# Nanobody substitutions against bacterial nitrogen regulatory protein P-II

Target, nitrogen regulatory protein P-II: MKLLFIIYDVDFDEDVMEMLNSLGITGFTKWDRVLGKGKNSEPRLDNPVWPGFKCAVAAVISDDDQERTLEDLKKFSLRLDGKGFKVFVLPVLTVI

Starting nanobody (both chains numbered sequentially): QVQLQESGGGLVQAGGSLRLSCAASGNNVRFVAMGWYRQAPGKERELVAGIYRRGITFYADSVKGRFTISRDNAKNTVYLQMNSLKPEDTAVYYCAVRVRFLEDLGKFEDYWGQGTQVTVSS

Computed backbone of the complex, before any changes:
Amino acid sequence: MKLLFIIYDVDFDEDVMEMLNSLGITGFTKWDRVLGKGKNSEPRLDNPVWPGFKCAVAAVISDDDQERTLEDLKKFSLRLDGKGFKVFVLPVLTVI
Amino acid sequence: QVQLQESGGGLVQAGGSLRLSCAASGNNVRFVAMGWYRQAPGKERELVAGIYRRGITFYADSVKGRFTISRDNAKNTVYLQMNSLKPEDTAVYYCAVRVRFLEDLGKFEDYWGQGTQVTVSS
């Protein structure tokens, strides 16, 4: 079993939810509003100031689903050039 | 091309209510965030309220509890219900939207409406 911990800019929330649904990931915990400070964030001073917060998702996936799931998550990250979307994959020894 | 059509401004007495609407249209875009800014004479434009597509909202402290933002995703329309209006709410109110182009996941652009005057008389 693996734990997916996904942290992303709120701007991508619908895209992330659609991707989780297409992957069959229906059981997850979501934090709709978290604060984070990124090392590589660029200021966007010529745009309207929208409150900058992130979403987070935690989901447990089976090892059988891992290859397809990680492939799709990597494709999404590559389309964003790694900006505003991070996935941490952690081993899970047991779930109670 | 993104187009914004605002409506609902006008003159109202203090304690009254107004409802602003902004209908957005555009090809091959997703309206990620929609909201309202305002600018009073001699002041900088400030955020009033915003709403993300999945319903996450935010408000300036000065309007919390008096204003309610909502959106209809099928019509790409954002609404601002303004209750208990005060003379200090007098400003030009601008619809603002953040779009993402469907072909370029990492590209966001922001668009402004032409503004609608809200005047609250004492």
């Amino acid at each position: 079993m693996k734990l997916l911990f996904i942290i992303y800019d709120v701007d991508f929330d619908e895209d992330v939810m659609e991707m989780l649904n297409s992957l069959g990931i229906t059981g997850f915990t979501k934090w709709d509003r978290v604060l984070g400070k990124g090392k590589n964030s660029e200021p966007r001073l010529d745009n309207p100031v929208w409150p900058g917060f992130k979403c987070a998702v935690a989901a447990v996936i089976s090892d059988d689903d891992q290859e397809r799931t990680l492939e799709d998550l990597k494709k999404f990250s590559l389309r964003l050039d790694g900006k505003g979307f991070k996935v941490f994959v952690l081993p899970v020894l047991t779930v109670i | 091309q993104v187009q914004l059509q605002e409506s609902g401004g006008g003159l109202v007495q203090a304690g009254g209510s107004l409802r602003l609407s902004c209908a957005a249209s555009g090809n091959n875009v997703r309206f990620v965030a929609m909201g309202w800014y305002r600018q009073a004479p001699g002041k900088e434009r400030e955020l009033v309220a915003g709403i993300y597509r999945r319903g996450i909202t935010f408000y300036a402290d000065s309007v919390k509890g008096r204003f309610t933002i909502s959106r209809d995703n099928a019509k790409n329309t954002v609404y601002l219900q303004m209750n208990s209006l005060k003379p200090e709410d007098t400003a030009v109110y601008y619809c603002a939207v953040r779009v993402r182009f469907l072909e370029d996941l990492g590209k966001f652009e922001d668009y402004w409406g032409q503004g609608t005057q809200v005047t609250v008389s004492s």

All structures and binding effects here are computational predictions, with no experimental measurements behind them.

## Trial 1: Val32→Tyr, Thr57→Gln

In the binder, CDR1 Val32 rests against target Asp11, and CDR2 Thr57 grazes target Arg33. The variant is predicted to bind worse than the starting design. Tyr32 trades the Asp11 contact for a hydrogen bond to target Asp15, apparently a poor exchange, although Gln57, still marginal, could contribute.

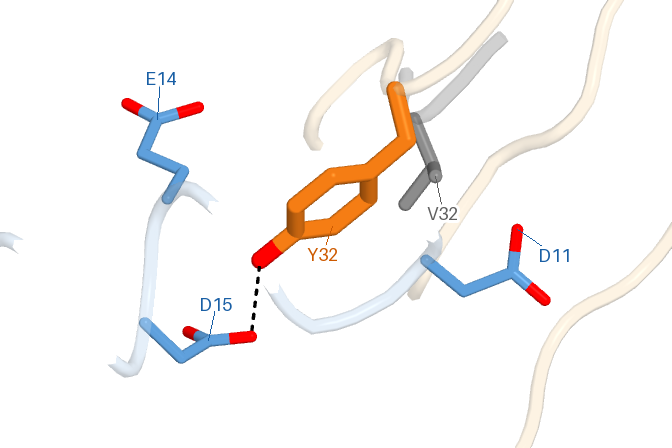
Val32→Tyr near target Asp11, Glu14 and Asp15, with the old side chain gray, the new one orange and target residues blue. Only one of the repeated predictions is pictured each time, with dashes for its possible hydrogen bonds; the discussion ignores those that don't recur across predictions.

## Trial 2: Phe58→His, Leu105→Asn, Asp110→Ala

Binder Phe58 lies against target Trp50 and Pro51. In CDR3, Leu105 meets target Asp15, Phe76, Arg79 and Leu80, and Asp110 hydrogen-bonds to target Trp50. With these substitutions, binding is expected to weaken. No reliable pose emerges, perhaps because two hydrophobic contacts turn polar as a hydrogen-bond acceptor disappears.

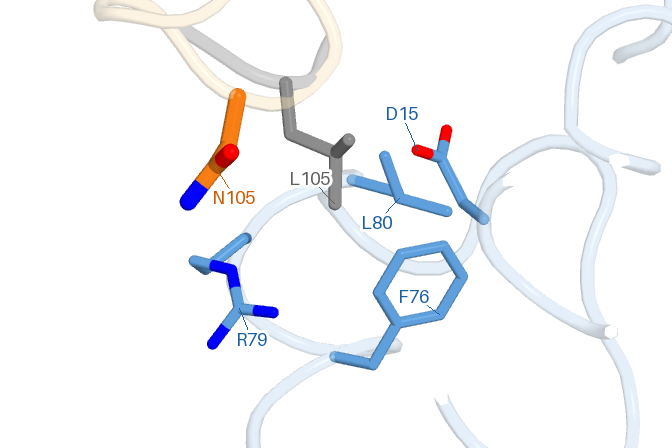
Leu105→Asn with target Asp15, Phe76, Arg79 and Leu80.

## Trial 3: Arg30→Phe, Tyr52→Lys, Thr57→Gln

Binder Arg30 touches target Glu14 and forms salt bridges with Asp15 and Glu18. Tyr52 contacts target Val10 and Phe53, while Thr57 is peripheral. These changes make the binder worse in the prediction. Its placement is uncertain; plausibly, phenylalanine suits the acidic helix as poorly as lysine suits the hydrophobic patch.

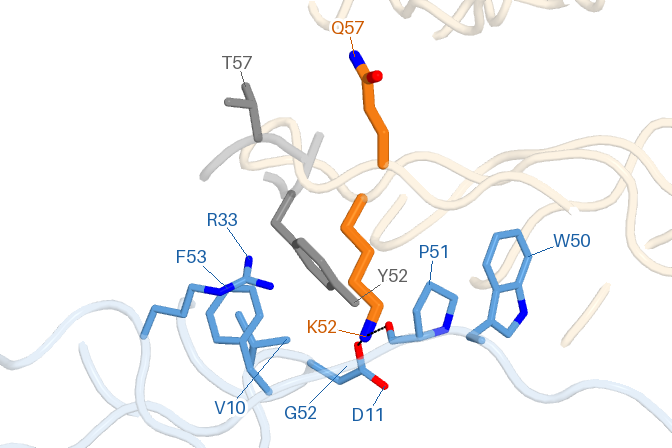
Tyr52→Lys and Thr57→Gln near target Val10, Arg33 and Phe53.

## Trial 4: Arg54→Leu, Phe58→Glu

Binder Arg54 lies along target Asp13, Glu14 and Met17, pairing with Asp13 despite the nearby positive Lys30. Phe58 covers target Trp50 and Pro51. The predicted outcome is a loss of binding. Leu54 touches only Asp13, and Glu58 pairs with target Arg33. That salt bridge apparently cannot repay the lost one and the lost packing.

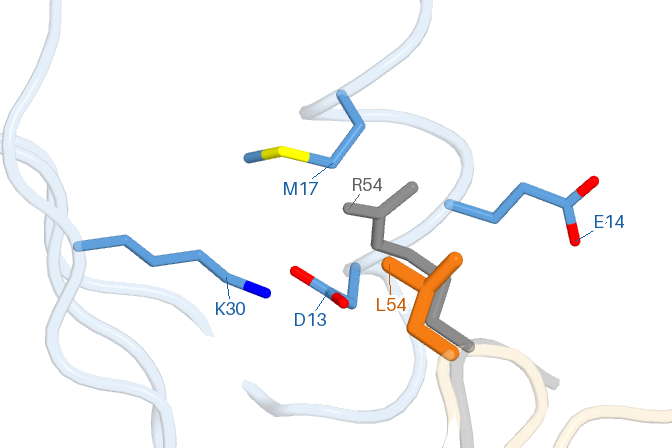
Arg54→Leu with target Asp13, Glu14, Met17 and Lys30.

## Trial 5: Ala33→Val, Tyr52→Trp, Ile56→Leu

Binder Ala33 touches target Trp50, Tyr52 meets target Val10 and Phe53, and Ile56 meets target Asp32 and Phe53. The substitutions seem to enhance predicted affinity, and this variant becomes the working design.

Val33 keeps its contact, and Leu56 shifts from target Asp32 to Arg33 while retaining Phe53. Trp52 adds target Pro51 and a hydrogen bond to Asp11. Binder Leu47 also gains target Trp50, and Phe58 gains Phe53. The indole, broad and able to donate a hydrogen bond, probably suits this hydrophobic patch with an acidic edge, though its share is not isolated.

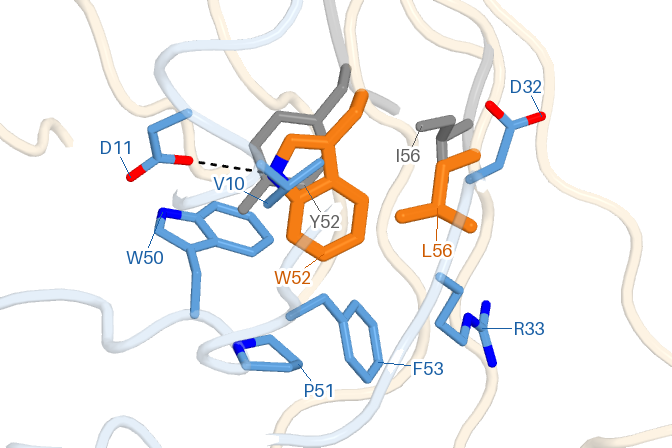
Tyr52→Trp and Ile56→Leu among target Val10, Asp11, Arg33, Pro51 and Phe53.

## Trial 6: Leu56→Asn, Phe58→Pro, Leu105→Val

Binder Leu56 contacts target Arg33 and Phe53, Phe58 contacts Pro51 and Phe53, and Leu105 spans Phe12, Asp15, Phe76, Arg79 and Leu80. In the model, the variant looks like a worse binder than the working design. Asn56 loses Arg33, Pro58 loses Phe53, and Val105 loses Phe12 and Asp15. Proline may also distort the strand, since binder Thr57 loses its backbone hydrogen bond to target Arg33.

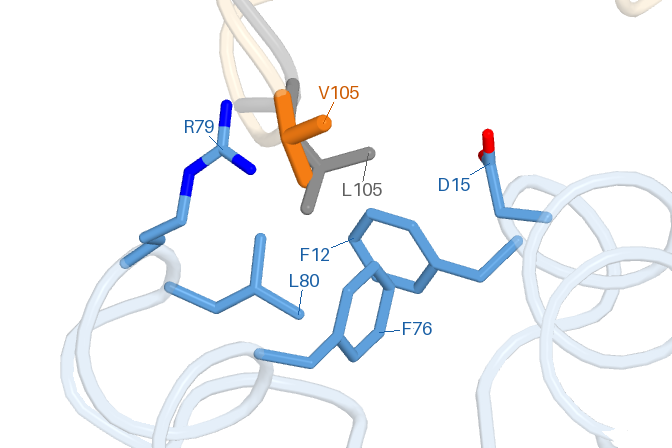
Leu105→Val with target Phe12, Asp15, Phe76, Arg79 and Leu80.

## Trial 7: Trp52→Tyr, Thr57→Val, Arg98→Ile

Binder Trp52 links target Val10, Asp11, Pro51 and Phe53, and Thr57 makes a backbone hydrogen bond with target Arg33. CDR3 Arg98 pairs with target Asp11 and lies against Trp50. With these changes, predicted binding falls sharply. No dependable pose is found. Tyr52 was tolerated in the starting design, so losing Arg98 is a reasonable suspect.

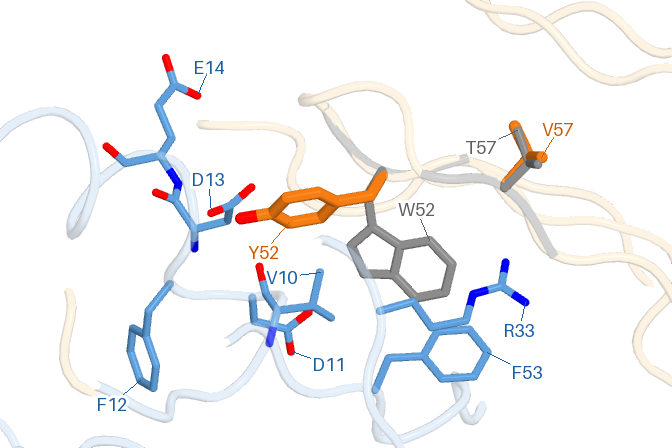
Trp52→Tyr and Thr57→Val, laid onto the working design's pose, near target Val10, Asp11, Arg33 and Phe53.

## Trial 8: Val32→Phe, Trp52→Val, Ala96→Ile

Binder Val32 touches target Asp11, Trp52 covers the patch around target Phe53, and Ala96 touches target Trp50. The substitutions make the modelled binding worse. Phe32 and Ile96 keep their partners, but Val52 reaches only target Val10. The pose shifts, and binder Arg30 leaves the acidic helix. Redistributing bulk probably reseats the nanobody less favorably.

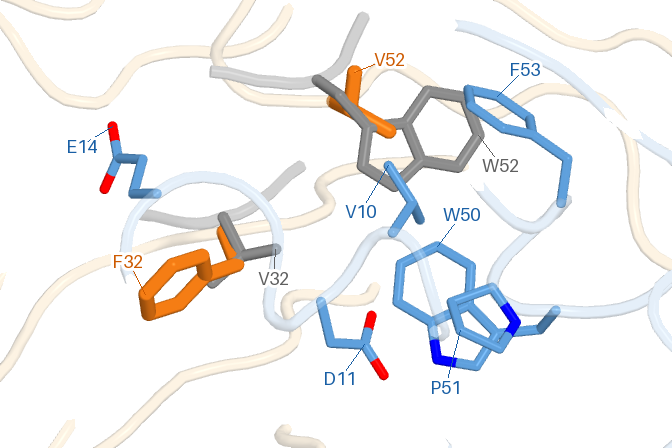
Trp52→Val and Val32→Phe near target Val10, Asp11, Pro51 and Phe53.

## Trial 9: Val33→Ile, Arg98→Asn, Phe108→Tyr

Binder Val33 and Arg98 both meet target Trp50, Arg98 pairs with target Asp11, and Phe108 contacts Asp11 and Phe12. The computed outcome is a large loss. Ile33 retains Trp50, but Asn98 has no stable partner and Tyr108 only skims the target. The pose moves, breaking the bond from binder Trp52 to target Asp11. Asparagine likely lacks the reach and charge needed here.

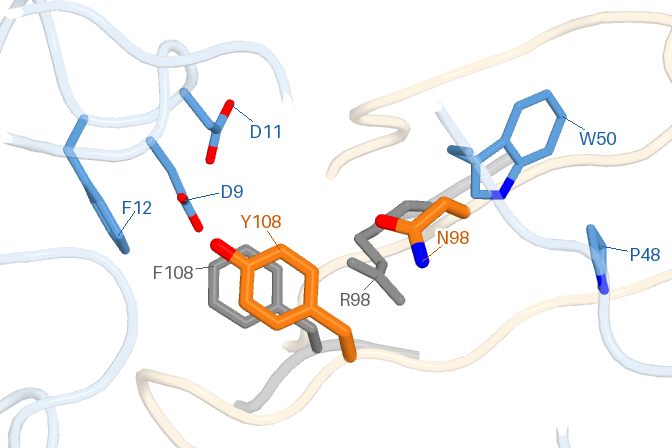
Arg98→Asn and Phe108→Tyr near target Asp11, Phe12 and Trp50.

## Trial 10: Met34→Phe, Arg54→Lys, Arg100→Tyr

Binder Met34 grazes target Trp50, Arg54 spans target Asp13, Glu14 and Met17, and Arg100 pairs with target Asp15. The changes seem to diminish predicted affinity greatly. Phe34 stays marginal, Tyr100 hydrogen-bonds to Asp15, and Lys54 keeps the Asp13 salt bridge but loses arginine's packing. Charge alone may be insufficient at 54, or Phe34 may disturb the nanobody's core.

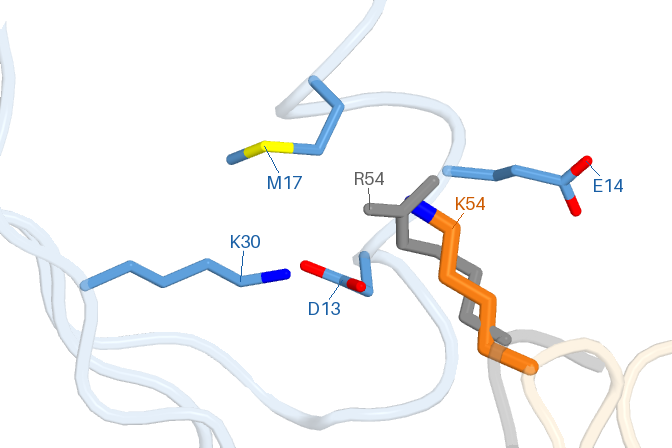
Arg54→Lys with target Asp13, Glu14, Met17 and Lys30.

## Trial 11: Val32→Lys, Val97→Phe, Phe108→Ala

Binder Val32 touches target Asp11, Val97 skims target Trp50, and Phe108 contacts target Asp11 and Phe12. The variant is predicted to bind neither better nor worse, and the working design stays. Lys32 hydrogen-bonds to the Asp11 backbone and pairs with target Glu14 and Asp15, while binder Arg30 and Arg100, respectively, lose those pairings. Phe97 remains marginal and Ala108 loses contact, so gains and losses may cancel.

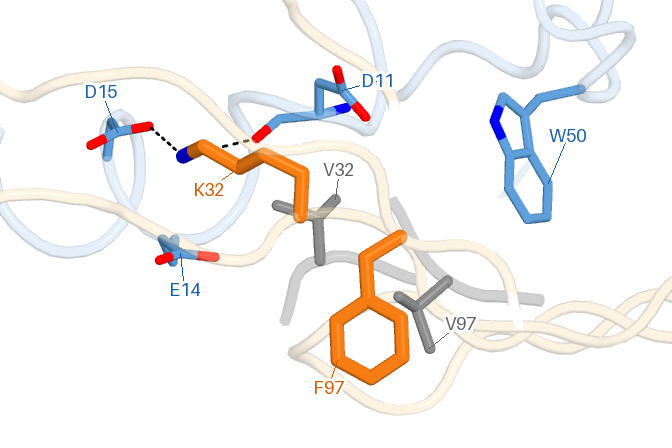
Val32→Lys and Val97→Phe with target Asp11, Glu14, Asp15 and Trp50.

## Trial 12: Arg100→Gln, Gly106→Ser

Binder Arg100 forms a salt bridge with target Asp15, and Gly106 brushes target Leu80. With both substitutions, binding is expected to improve, and they enter the working design.

Gln100 holds Asp15 through a hydrogen bond, and Ser106 settles against Leu80. However, binder Leu105 loses target Phe12, Phe76 and Arg79, and Arg98 approaches the like-charged target Arg44. The contacts do not clearly explain the gain, though replacing glycine may steady CDR3.

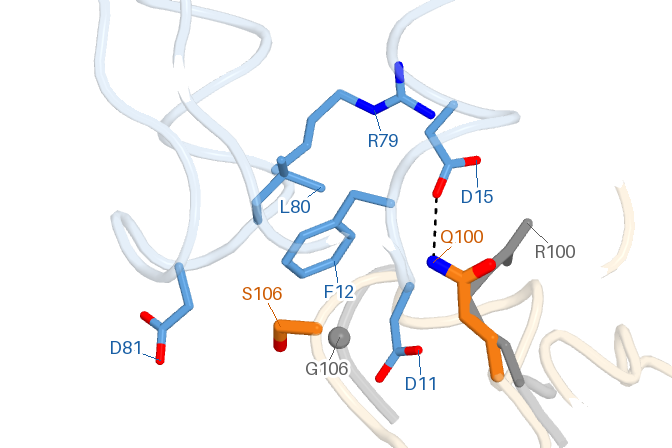
Arg100→Gln and Gly106→Ser near target Asp15, Arg79 and Leu80.

## Trial 13: Arg30→Thr, Trp52→Phe, Asp110→Pro

Binder Arg30 engages target Glu14 and Asp15, Trp52 bonds to target Asp11 beside the hydrophobic patch, and Asp110 bonds to target Trp50. The substitutions make predicted binding much worse. The complex has no trustworthy pose, possibly because none of the replacements can reproduce the original polar interactions.

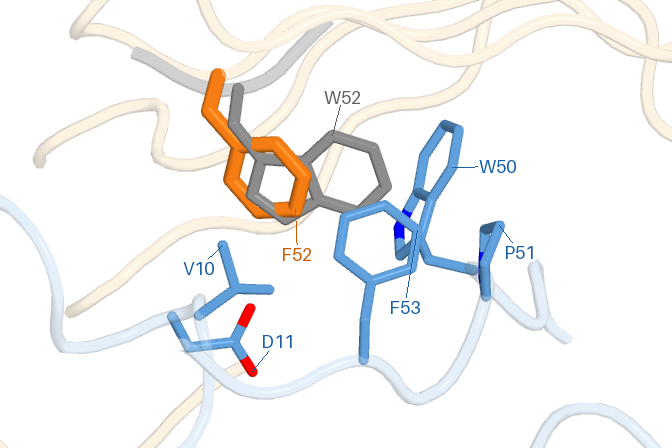
Trp52→Phe with target Val10, Asp11, Trp50, Pro51 and Phe53.

## Trial 14: Ser106→Met, Phe108→Leu, Asp110→Thr

Binder Ser106 touches target Leu80, Phe108 meets target Asp11 and Phe12, and Asp110 hydrogen-bonds to target Trp50. The modelled result is weaker binding. Met106 keeps Leu80, Leu108 retains only Phe12, and Thr110 touches target Pro48 instead of bonding to Trp50. Losing that hydrogen bond is one plausible cause.

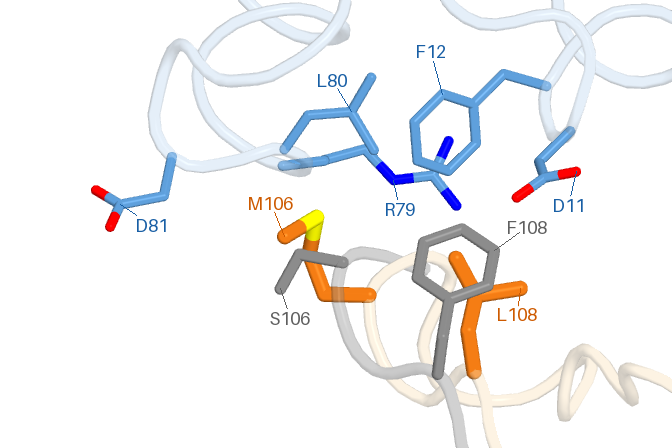
Ser106→Met and Phe108→Leu near target Asp11, Phe12 and Leu80.

## Trial 15: Arg98→Gly, Leu105→Asp

Binder Arg98 links target Asp11 and Trp50, close to Arg44, and Leu105 touches target Leu80. The pair seems to cut predicted affinity severely. Gly98 loses the salt bridge and hardly reaches Trp50. Asp105 pairs with target Arg79 but sits near the negative Asp15, so repulsion probably compounds the missing arginine.

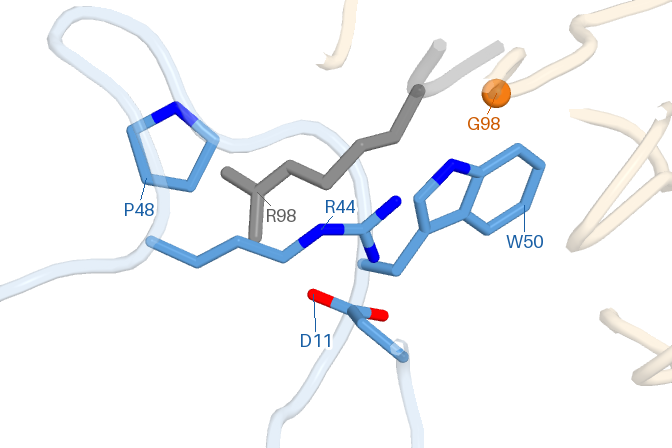
Arg98→Gly with target Asp11, Arg44, Pro48 and Trp50.

## Trial 16: Phe58→Gly, Gln100→Thr, Tyr111→Glu

Binder Phe58 covers target Pro51 and Phe53, Gln100 bonds to target Asp15, and Tyr111 has no lasting contact. The variant looks like a far worse binder in the prediction. Gly58 merely grazes target Arg33, and neither Thr100 nor Glu111 engages the target. The shorter side chains at 58 and 100 likely leave gaps.

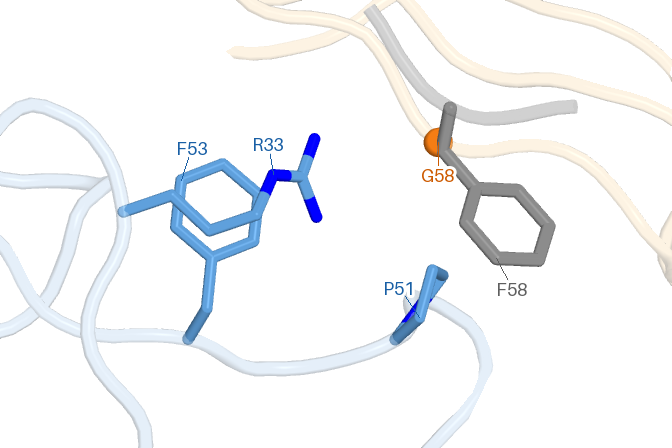
Phe58→Gly with target Arg33, Pro51 and Phe53.

## Trial 17: Gly50→Lys, Val97→Thr

Binder Gly50 and Val97 each lightly touch target Trp50. With these replacements, binding is expected to weaken greatly. Neither new residue holds a contact, and binder Leu47, Trp52 and Leu56 lose target Trp50, Pro51 and Arg33, respectively. Lysine may crowd the space that glycine leaves for the target's loop.

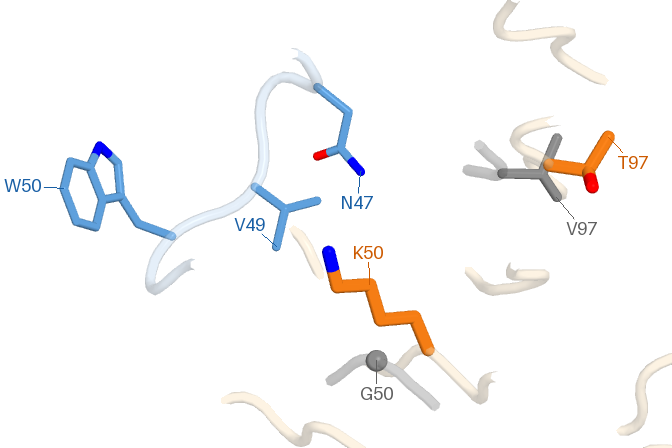
Gly50→Lys and Val97→Thr near target Asn47, Val49 and Trp50.

## Trial 18: Arg30→Ile, Leu56→Val, Arg98→His

Binder Arg30 engages target Glu14 and Asp15, Leu56 contacts target Arg33 and Phe53, and Arg98 links target Asp11 and Trp50. The changes make computed binding far worse. Val56 keeps its partners and adds target Asp32, but Ile30 only skims Glu14. His98 retains Trp50 and hydrogen-bonds to Asp11. The lost salt bridges are the likeliest explanation.

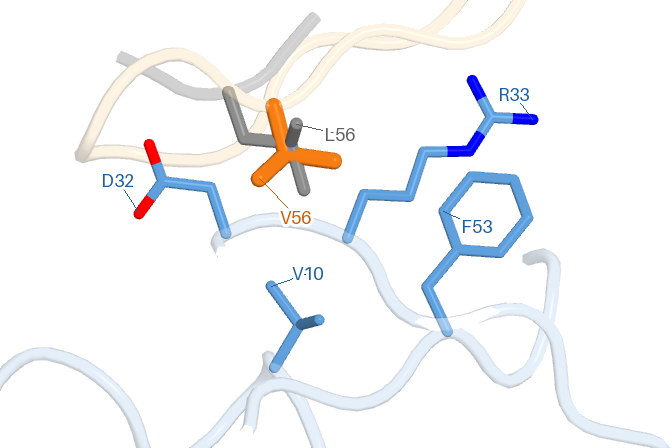
Leu56→Val with target Val10, Asp32, Arg33 and Phe53.

## Trial 19: Glu103→Ser, Asp104→Asn, Leu105→Ile

Binder Glu103 and Asp104 have no persistent target contacts, and Leu105 touches target Leu80. The predicted outcome is an improvement, and the variant becomes the working design. Ser103 and Asn104 remain free, while Ile105 reaches target Asp15, Arg79 and Leu80. Broader packing may help, as may removing negative charge near an acidic surface.

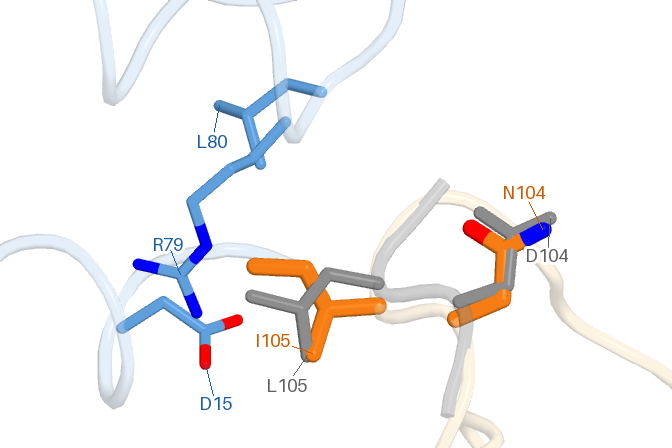
Leu105→Ile and Asp104→Asn near target Asp15, Arg79 and Leu80.

## The final design

The best design combines the substitutions of trials 5, 12 and 19. It is predicted to bind far better than the start, with a confidently modelled interface.

Final sequence: QVQLQESGGGLVQAGGSLRLSCAASGNNVRFVVMGWYRQAPGKERELVAGIWRRGLTFYADSVKGRFTISRDNAKNTVYLQMNSLKPEDTAVYYCAVRVQFLSNISKFEDYWGQGTQVTVSS

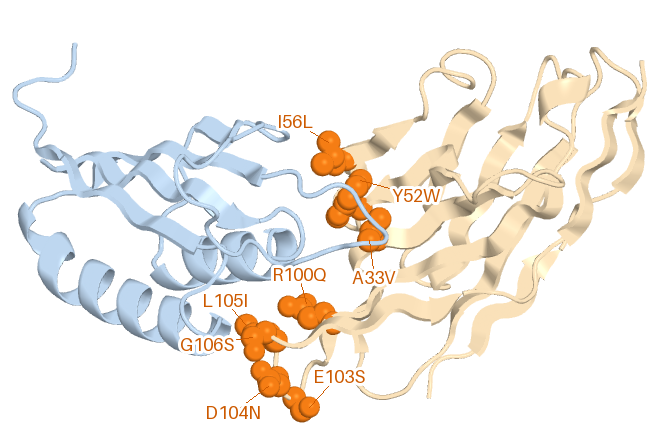
The final complex, with the target pale blue, the binder pale orange and side chains that differ from the start as orange spheres.

## What this target wants from a binder

Every trial combines substitutions, so preferences at single positions are inferences. The predictions favor arginines at binder positions 30, 53 and 54, facing the target's acidic helix from Asp13 to Glu18. They especially favor Arg98, which links target Asp11 and Trp50: every variant replacing it is predicted to be far worse.

Around target Val10, Pro51 and Phe53, they favor a hydrophobic cluster of binder Trp52, Leu56 and Phe58, with Trp52 also bonding to Asp11. The target's Val49 and Trp50 nestle among binder Val33, Tyr37, Leu47, Ala96 and Trp112, with Gly50 leaving room and Asp110 accepting a hydrogen bond.

Elsewhere in CDR3, the predictions favor neutral Gln100 at target Asp15, uncharged residues at 103 and 104, and Ile105 and Ser106 against target Leu80. Phe108 covers target Phe12, though one variant loses it without net cost. The changes to avoid are removing the favored arginines, shrinking or charging the hydrophobic cluster, filling the space at binder position 50, and placing an acid at 105.